The target is a stress-response A/B barrel domain-containing protein from Rhizoctonia solani.

Target sequence: MIIHCVLFKINDGDEEYKKKIRAAIEAALRAVPTISKEAEFGPPISLGDSKEYDFALIARFPDRTALDAYAKDPKHEEAKEKVIYPNVKREETIVYDLEYGANSEA

Starting antibody Fv, numbered sequentially along each chain: VH: EVQLVESGGGLVQPGGSLRLSCAASGFNFKDHSMSWVRQAPGKGLEWVSVIYRDGKIYYADSVKGRFTISRHNSKNTLYLQMNSLRAEDTAVYYCARLPFPFDVWGQGTTVTVSS VL: DIVMTQSPSFLSASVGDRVTITCRASQGVSIYLAWYQQKPGKAPKLLIYAAYLPASGVPSRFSGSGSGTEFTLTISSLQPEDFATYYCQQEFSIILETFGQGTKLEIK

Predicted structure:
Amino acid sequence: MIIHCVLFKINDGDEEYKKKIRAAIEAALRAVPTISKEAEFGPPISLGDSKEYDFALIARFPDRTALDAYAKDPKHEEAKEKVIYPNVKREETIVYDLEYGANSEA
Amino acid sequence: EVQLVESGGGLVQPGGSLRLSCAASGFNFKDHSMSWVRQAPGKGLEWVSVIYRDGKIYYADSVKGRFTISRHNSKNTLYLQMNSLRAEDTAVYYCARLPFPFDVWGQGTTVTVSS
Amino acid sequence: DIVMTQSPSFLSASVGDRVTITCRASQGVSIYLAWYQQKPGKAPKLLIYAAYLPASGVPSRFSGSGSGTEFTLTISSLQPEDFATYYCQQEFSIILETFGQGTKLEIK
Repeated sequence: MIIHCVLFKINDGDEEYKKKIRAAIEAALRAVPTISKEAEFGPPISLGDSKEYDFALIARFPDRTALDAYAKDPKHEEAKEKVIYPNVKREETIVYDLEYGANSEA
Repeated sequence: EVQLVESGGGLVQPGGSLRLSCAASGFNFKDHSMSWVRQAPGKGLEWVSVIYRDGKIYYADSVKGRFTISRHNSKNTLYLQMNSLRAEDTAVYYCARLPFPFDVWGQGTTVTVSS
Repeated sequence: DIVMTQSPSFLSASVGDRVTITCRASQGVSIYLAWYQQKPGKAPKLLIYAAYLPASGVPSRFSGSGSGTEFTLTISSLQPEDFATYYCQQEFSIILETFGQGTKLEIK
């Protein structure tokens, strides 16, 4: 089981702009056929602890093949080009994928 | 408040030139792509040109080679240089903020191309 | 070239009516469709983005639905201030952003 974690910094703007962009990113990524149906999106709970990251995606995939299929999905590339890249500080985006339940490697 | 204010419209003869300006306020102008959209009298909306935040520029075929979009980020201003004007360029010209979709529009400036 | 076709081009309805305006794209545009309202002498105003998400301050009587090639804008209970022309716009092609021809809504 893999957890795909993405932290976004949305471009500078007022709160109405940021709210719209968070909703648009969620809508665009949920339209990707290969995204996990259990994907969750949201802003940070803690204002001071976010280090200016103001939106996150948490998604579960059963294995690396499923994650790779999502990463290569043409609809995923469309979401990045049309919504994410124009509205997000691309070079500051954090992607952190971890294996669920893994606690040692032999 | 987020605001866009166009200026520079007027009456001009065919073959003439005009430069439109769009003053932006209330948001971080450099972080947004910007567009011009026009509307001829009694007609629908027609996209004219876009300048993306990364500097990429595109034009509608009807204006390509005659119009030049530009921006000055430190002045929070978008420009449209219109050369070789034709009667069919007569319209209200709006500037609009991207991205996805045009969420803020100016009130427009009127360009009339007439002998 | 993505052609956006709206229907009807003209609509007359009474206050309180449920009104539906449709927009058809000549190619699939996924959810990348917006709806605008324009009142006479005014700039267009964004109503709906991403096919179904309301813009800030838009009354709850406005809703959007659809994906791919067929989209609808619905006004659940028409109000006198909803007299306007409505445009759809595809944003699937960022180079060739195109508008529908418009739907003029008159209130009886």

All structures and binding effects here come from computation, not experiment.

The first candidate changes heavy aspartate 103 to threonine, light tyrosine 49 to asparagine and light serine 56 to threonine. The modelled interaction gets much weaker. In the starting design, heavy Asp103 forms a salt bridge with target Lys20, while light Tyr49 lies against Lys20 and Ala24 and hydrogen-bonds to the lysine's backbone. Light Ser56 hydrogen-bonds to Glu16 on the same helix. The candidate cannot be placed reliably, perhaps because Lys20 loses both a countercharge and an aromatic neighbor. The starting design remains the template.

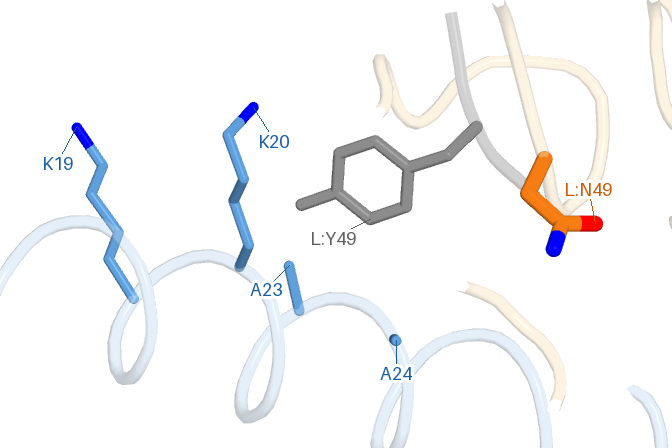
Light tyrosine 49 to asparagine near target Lys20 and Ala24, with the old side chain gray, the new one orange and target residues blue. Throughout, dashed lines are the polar contacts of just the one model drawn; a bond that most other predictions lack is treated as absent in the text.

Mutating heavy phenylalanine 100 to leucine, light isoleucine 31 to glutamine and light tyrosine 32 to arginine gives a predicted loss. In the template, heavy Phe100 touches target Val83, light Ile31 covers Ala27, Ala28 and Ala31, and light Tyr32 meets Ala28 and Lys82. The new pose is uncertain, but polar side chains plausibly suit this alanine-rich helix face poorly.

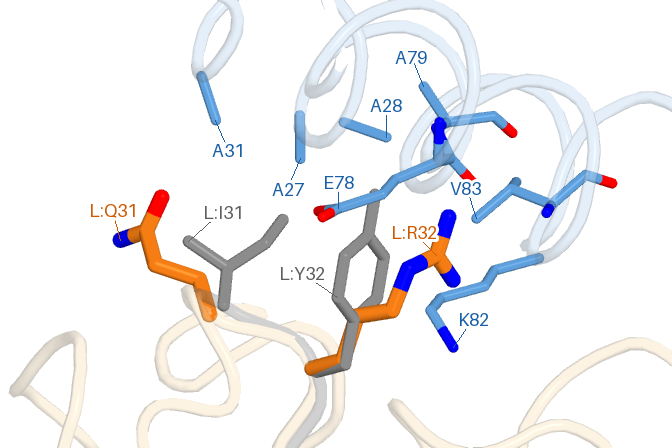
Light tyrosine 32 to arginine and isoleucine 31 to glutamine, overlaid on the template's pose near target Ala28, Ala31 and Lys82.

With heavy proline 99 to isoleucine, in CDR-H3, predicted binding is essentially unchanged. The proline rests against target Asn87, whereas the isoleucine contacts Tyr17 and makes a backbone hydrogen bond with Lys20. Meanwhile, heavy Asn28 loses its hold on target Asp12, and heavy Asp31 its hydrogen bond to Asn11. The gains and losses appear to cancel, and the template keeps proline.

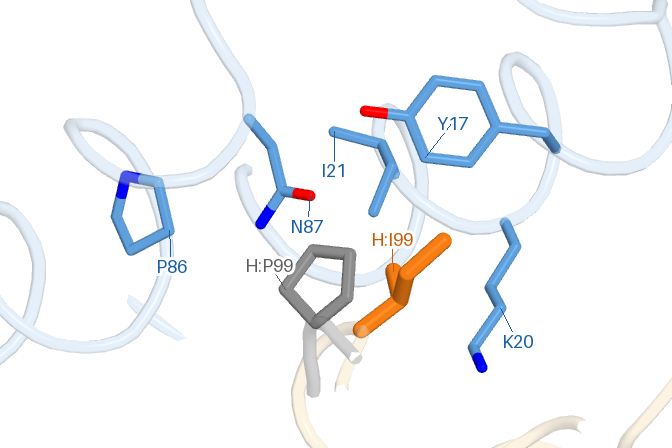
Heavy proline 99 to isoleucine beside target Tyr17, Lys20 and Asn87.

Light serine 93 to arginine is expected to reduce affinity. This CDR-L3 serine only grazes target Lys82. A long, positively charged replacement could repel or crowd the lysine, although the model gives no dependable arrangement to confirm this.

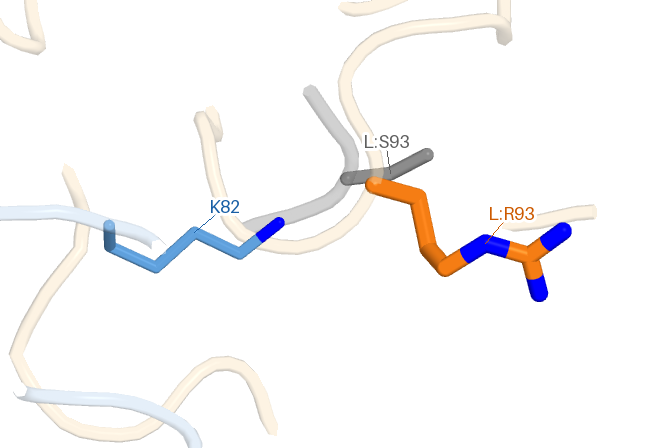
Light serine 93 to arginine beside target Lys82.

The next candidate combines light tyrosine 32 to phenylalanine, tyrosine 49 to arginine and isoleucine 94 to phenylalanine, and is computed to be strongly unfavorable. Light Tyr32 and Ile94 both lean on target Lys82 in the template, and the mutations remove a hydroxyl and add bulk there. Arginine at light 49 would also put positive charge beside target Lys20. With the binding mode unresolved, any of these could contribute.

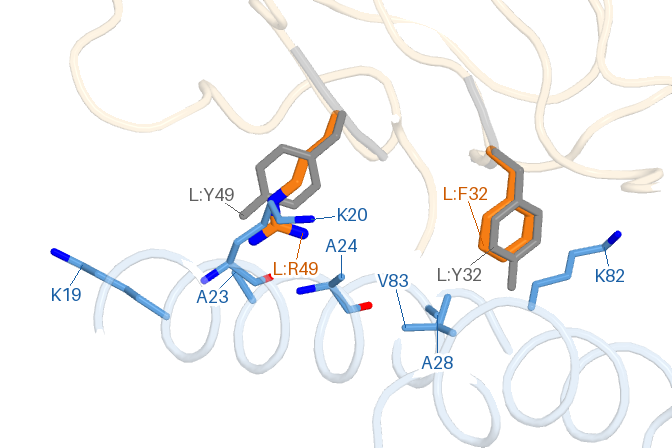
Light tyrosine 32 to phenylalanine and tyrosine 49 to arginine, overlaid on the template's pose near target Lys20, Ala28 and Lys82.

Changing heavy aspartate 103 to proline, light tyrosine 52 to arginine and light serine 93 to glutamate brings a large predicted loss. The original light residues only brush target Ala27 and Lys82, respectively. No clear pose emerges, but proline cannot supply the salt bridge to target Lys20 and may distort CDR-H3. Any attraction between light Glu93 and target Lys82 is apparently not enough to compensate.

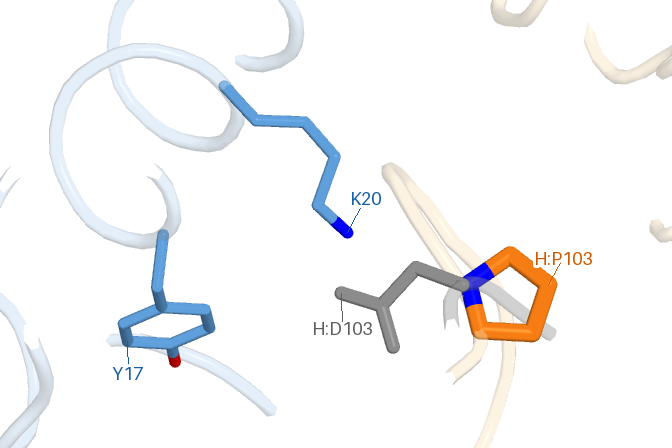
Heavy aspartate 103 to proline, overlaid on the template's pose near target Tyr17 and Lys20.

After light isoleucine 31 to tryptophan, alanine 50 to phenylalanine and leucine 53 to tryptophan, predicted binding is sharply reduced. The original residues face the target's alanine patch, with light Leu53 on Ala23 and light Ala50 just reaching Ala27. Such a flat surface probably offers little room for several large rings, though the candidate's placement is too uncertain to show a clash.

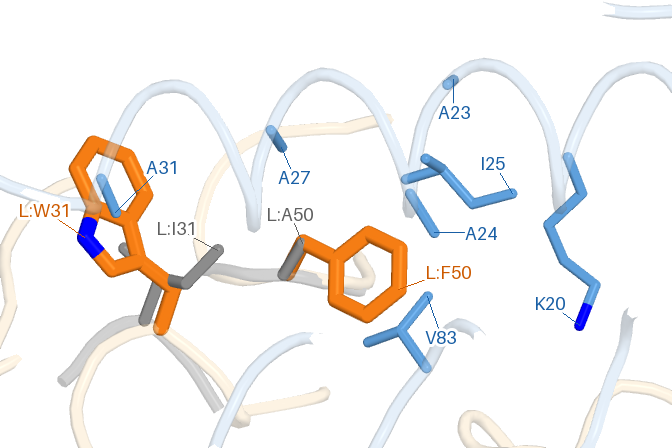
Light isoleucine 31 to tryptophan and alanine 50 to phenylalanine, overlaid on the template's pose near target Ala23, Ala27 and Ala31.

Heavy arginine 53 to glycine, light serine 30 to glycine and light tyrosine 49 to aspartate together make the modelled interaction far weaker. Glycine cannot reproduce heavy Arg53's hydrogen bond to target Asn11, while light Ser30 has only glancing contact to lose. Aspartate at light 49 complements target Lys20 in charge but lacks the ring that covers the helix. That packing may matter more, but the mutations are not separated and the pose is unreliable.

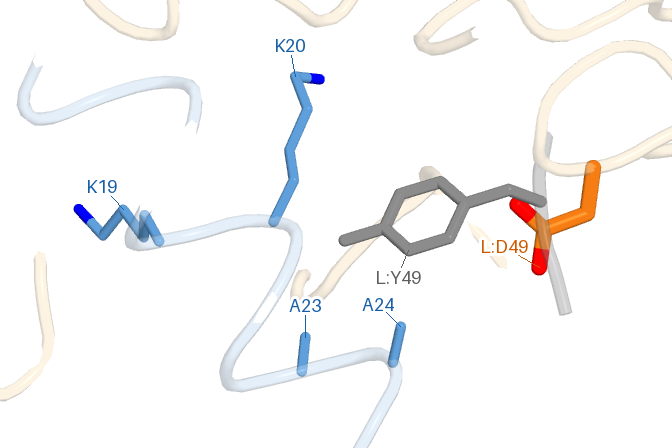
Light tyrosine 49 to aspartate near target Lys20, Ala23 and Ala24.

Heavy proline 99 to serine is computed to be highly unfavorable. The proline sits against target Asn87, and the serine candidate finds no well-defined position. Since isoleucine is tolerated here, the proline ring itself seems dispensable. A small polar residue may instead leave CDR-H3 too flexible or short of nonpolar surface.

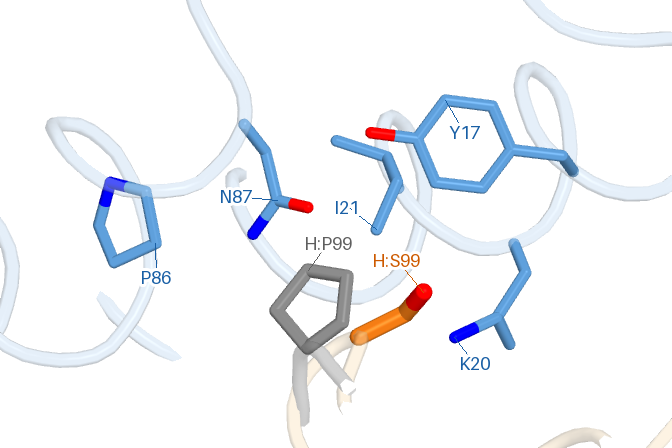
Heavy proline 99 to serine, overlaid on the template's pose near target Tyr17 and Asn87.

The candidate with heavy aspartate 31 to glycine, light isoleucine 31 to threonine and light glutamate 91 to glutamine is expected to reduce affinity greatly. Glycine removes a like charge near target Asp12, but also a side chain lying against Asn11. Threonine offers the alanine patch less hydrophobic surface, and glutamine neutralizes a residue at the fringe of target Lys82. Lost packing is a possible cause, with no trustworthy pose to check.

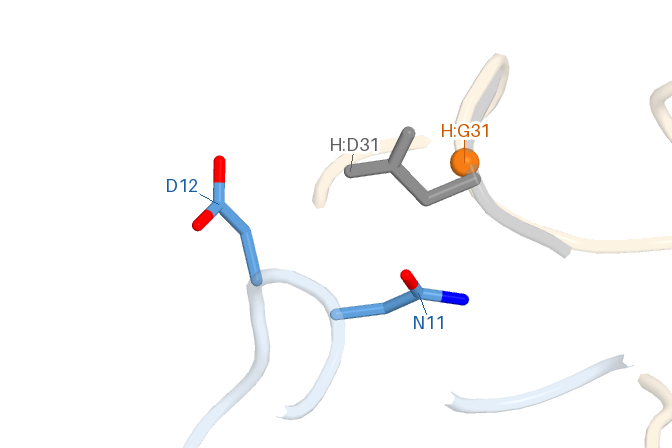
Heavy aspartate 31 to glycine, overlaid on the template's pose near target Asn11 and Asp12.

Mutating heavy histidine 32 to phenylalanine, heavy proline 101 to isoleucine and light phenylalanine 92 to tyrosine gives a large predicted gain. Light Tyr92 keeps the packing against target Glu78 and Lys82 and the backbone hydrogen bond to Lys82, and adds a hydrogen bond to Glu78, as its hydroxyl allows. Heavy Phe32 meets target Tyr17 as the histidine did, with a less polar ring. Heavy Ile101 makes no lasting contact, where the proline skimmed target Lys20.

Elsewhere, heavy Phe100 reaches target Ile21, and heavy Val2 and Arg97 engage Asp14, the arginine through a salt bridge. Heavy Asn28 lets go of target Asp12, and heavy Asp31 loses its hydrogen bond to Asn11. No single mutation can be credited, and all three enter the new template.

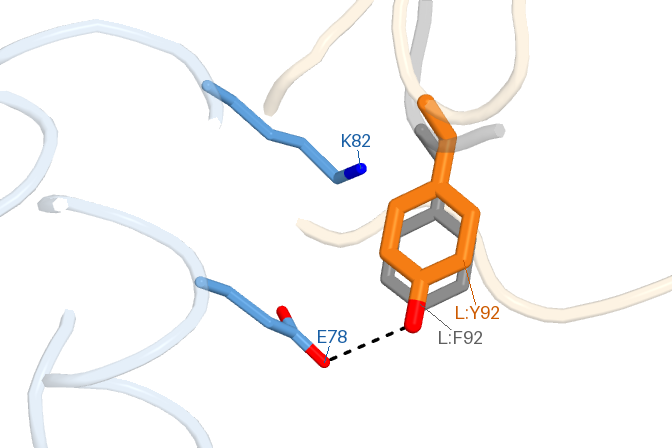
Light phenylalanine 92 to tyrosine beside target Glu78 and Lys82.

With heavy leucine 98 to glycine, the modelled interaction weakens greatly and the pose becomes uncertain. The leucine has no persistent target contact, so direct contacts do not explain the loss. It may support the CDR-H3 shape that presents heavy Pro99 and Phe100.

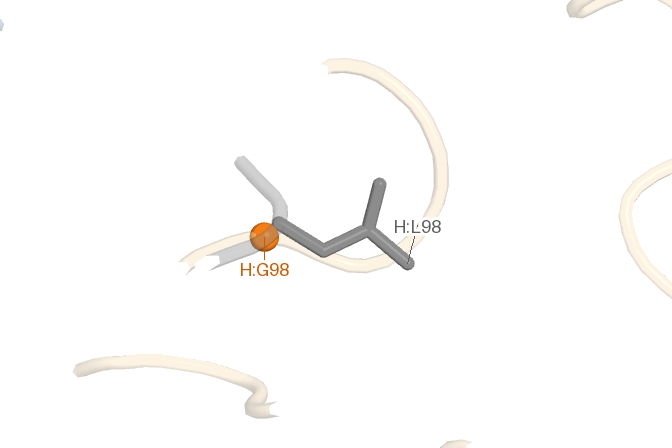
Heavy leucine 98 to glycine, overlaid on the template's pose, with no target residue close enough to draw.

Light alanine 55 to glutamate is expected to enhance affinity. This CDR-L2 alanine makes no steady contact, but the longer, acidic glutamate reaches target Lys20 and forms a salt bridge. Heavy Phe100 also settles against that lysine. These additions seem to outweigh the loss of the heavy chain's contacts with target Asp14 and of heavy Pro99's contact with Tyr17. This candidate becomes the template.

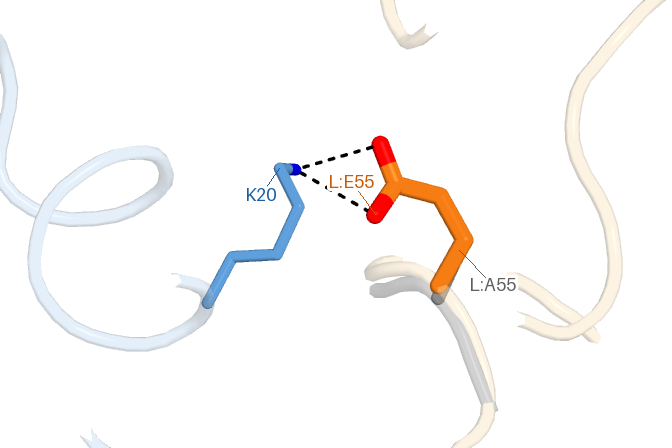
Light alanine 55 to glutamate beside target Lys20.

Combining heavy phenylalanine 32 to isoleucine, heavy proline 99 to methionine and light serine 30 to threonine produces a large predicted loss. Heavy Ile32 hardly reaches target Tyr17. Heavy Met99 lies against target Tyr17, Lys20 and Ile21, replacing the proline's backbone hydrogen bond to Asn87, while heavy Phe100 loses Lys20 and Val83. Light Thr30 gains hydrogen bonds to target Lys75 and Glu78, but these apparently cannot make up for the disrupted aromatic packing.

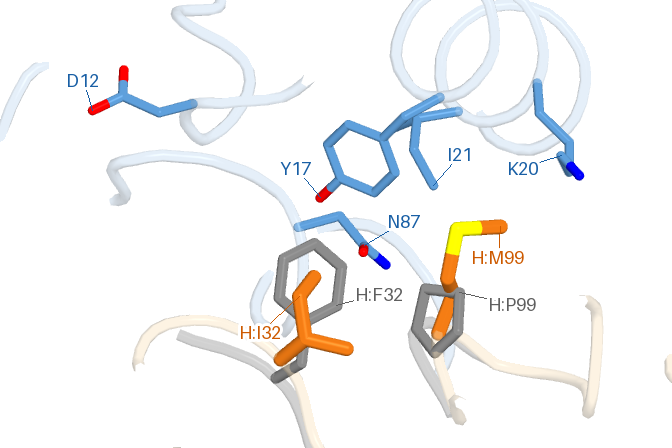
Heavy proline 99 to methionine and phenylalanine 32 to isoleucine near target Tyr17, Lys20, Ile21 and Asn87.

For heavy arginine 53 to lysine, light glutamate 91 to asparagine and light glutamate 97 to lysine, predicted binding is improved. Heavy Lys53 keeps the template arginine's packing on target Pro86 and its hydrogen bond to that backbone, but drops the one to Tyr85. Light 91 stays marginal to target Lys82, light 97 has no steady contact before or after, and light Ile31 regains target Ala27. These small shifts do not clearly explain the gain. All three mutations pass into the template.

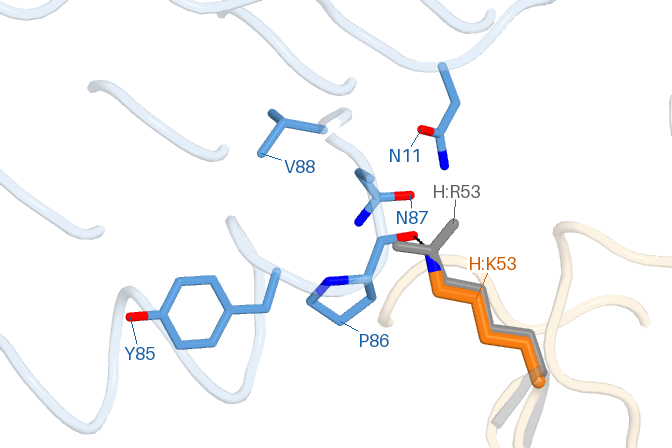
Heavy arginine 53 to lysine beside target Tyr85 and Pro86.

Light isoleucine 31 to tyrosine, glutamate 55 to aspartate and tyrosine 92 to lysine are jointly computed to be very unfavorable. Light Asp55 preserves the salt bridge to target Lys20. Light Lys92 forms one with target Glu78 and keeps the backbone hydrogen bond to Lys82, but gives up the ring's packing on both. Light Tyr31 retains target Ala31 but loses Ala27, and light Tyr32 shifts from Ala28 to Glu78. Poorer packing on both helices probably outweighs the added charge pair.

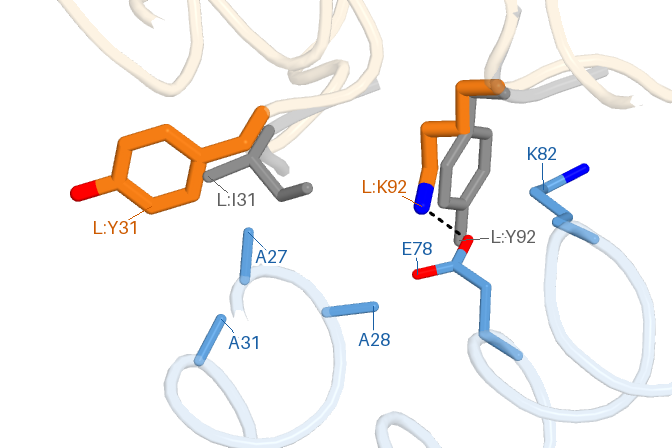
Light isoleucine 31 to tyrosine and tyrosine 92 to lysine near target Ala27, Ala31, Glu78 and Lys82.

The best design carries heavy Phe32, Lys53 and Ile101 with light Glu55, Asn91, Tyr92 and Lys97. Its predicted binding is far stronger than the starting design's, and its interface is modelled with confidence.

Final sequence: VH: EVQLVESGGGLVQPGGSLRLSCAASGFNFKDFSMSWVRQAPGKGLEWVSVIYKDGKIYYADSVKGRFTISRHNSKNTLYLQMNSLRAEDTAVYYCARLPFIFDVWGQGTTVTVSS VL: DIVMTQSPSFLSASVGDRVTITCRASQGVSIYLAWYQQKPGKAPKLLIYAAYLPESGVPSRFSGSGSGTEFTLTISSLQPEDFATYYCQQNYSIILKTFGQGTKLEIK

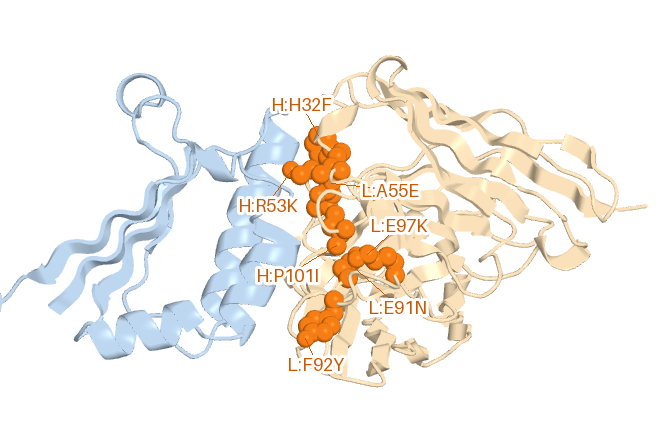
The final complex, with the target pale blue, the binder pale orange and side chains that differ from the start as orange spheres.

The predictions favor a binder that spans both target helices and surrounds Lys20 with acidic and aromatic side chains: heavy Asp103 and light Glu55 for salt bridges, heavy Phe100 and light Tyr49 for packing. Heavy Phe100 also joins the helices through target Ile21, Ala24 and Val83. The alanine patch appears to suit moderate aliphatic residues, as at light Ile31 and Leu53. Target Tyr17 is matched by a ring at heavy 32, and the Glu78 to Val83 stretch by tyrosines at light 32 and 92, the latter also hydrogen-bonding to Glu78. Heavy Lys53 and Pro99 hold the target's Pro86–Asn87 loop.

The clearest mutations to avoid, each predicted to be unfavorable alone, are glycine at heavy 98, serine at heavy 99 and arginine at light 93. Combined mutations argue more tentatively against replacing light Tyr49 or heavy Asp103, putting polar or bulky residues on the alanine patch, and trading aromatic packing for new polar contacts.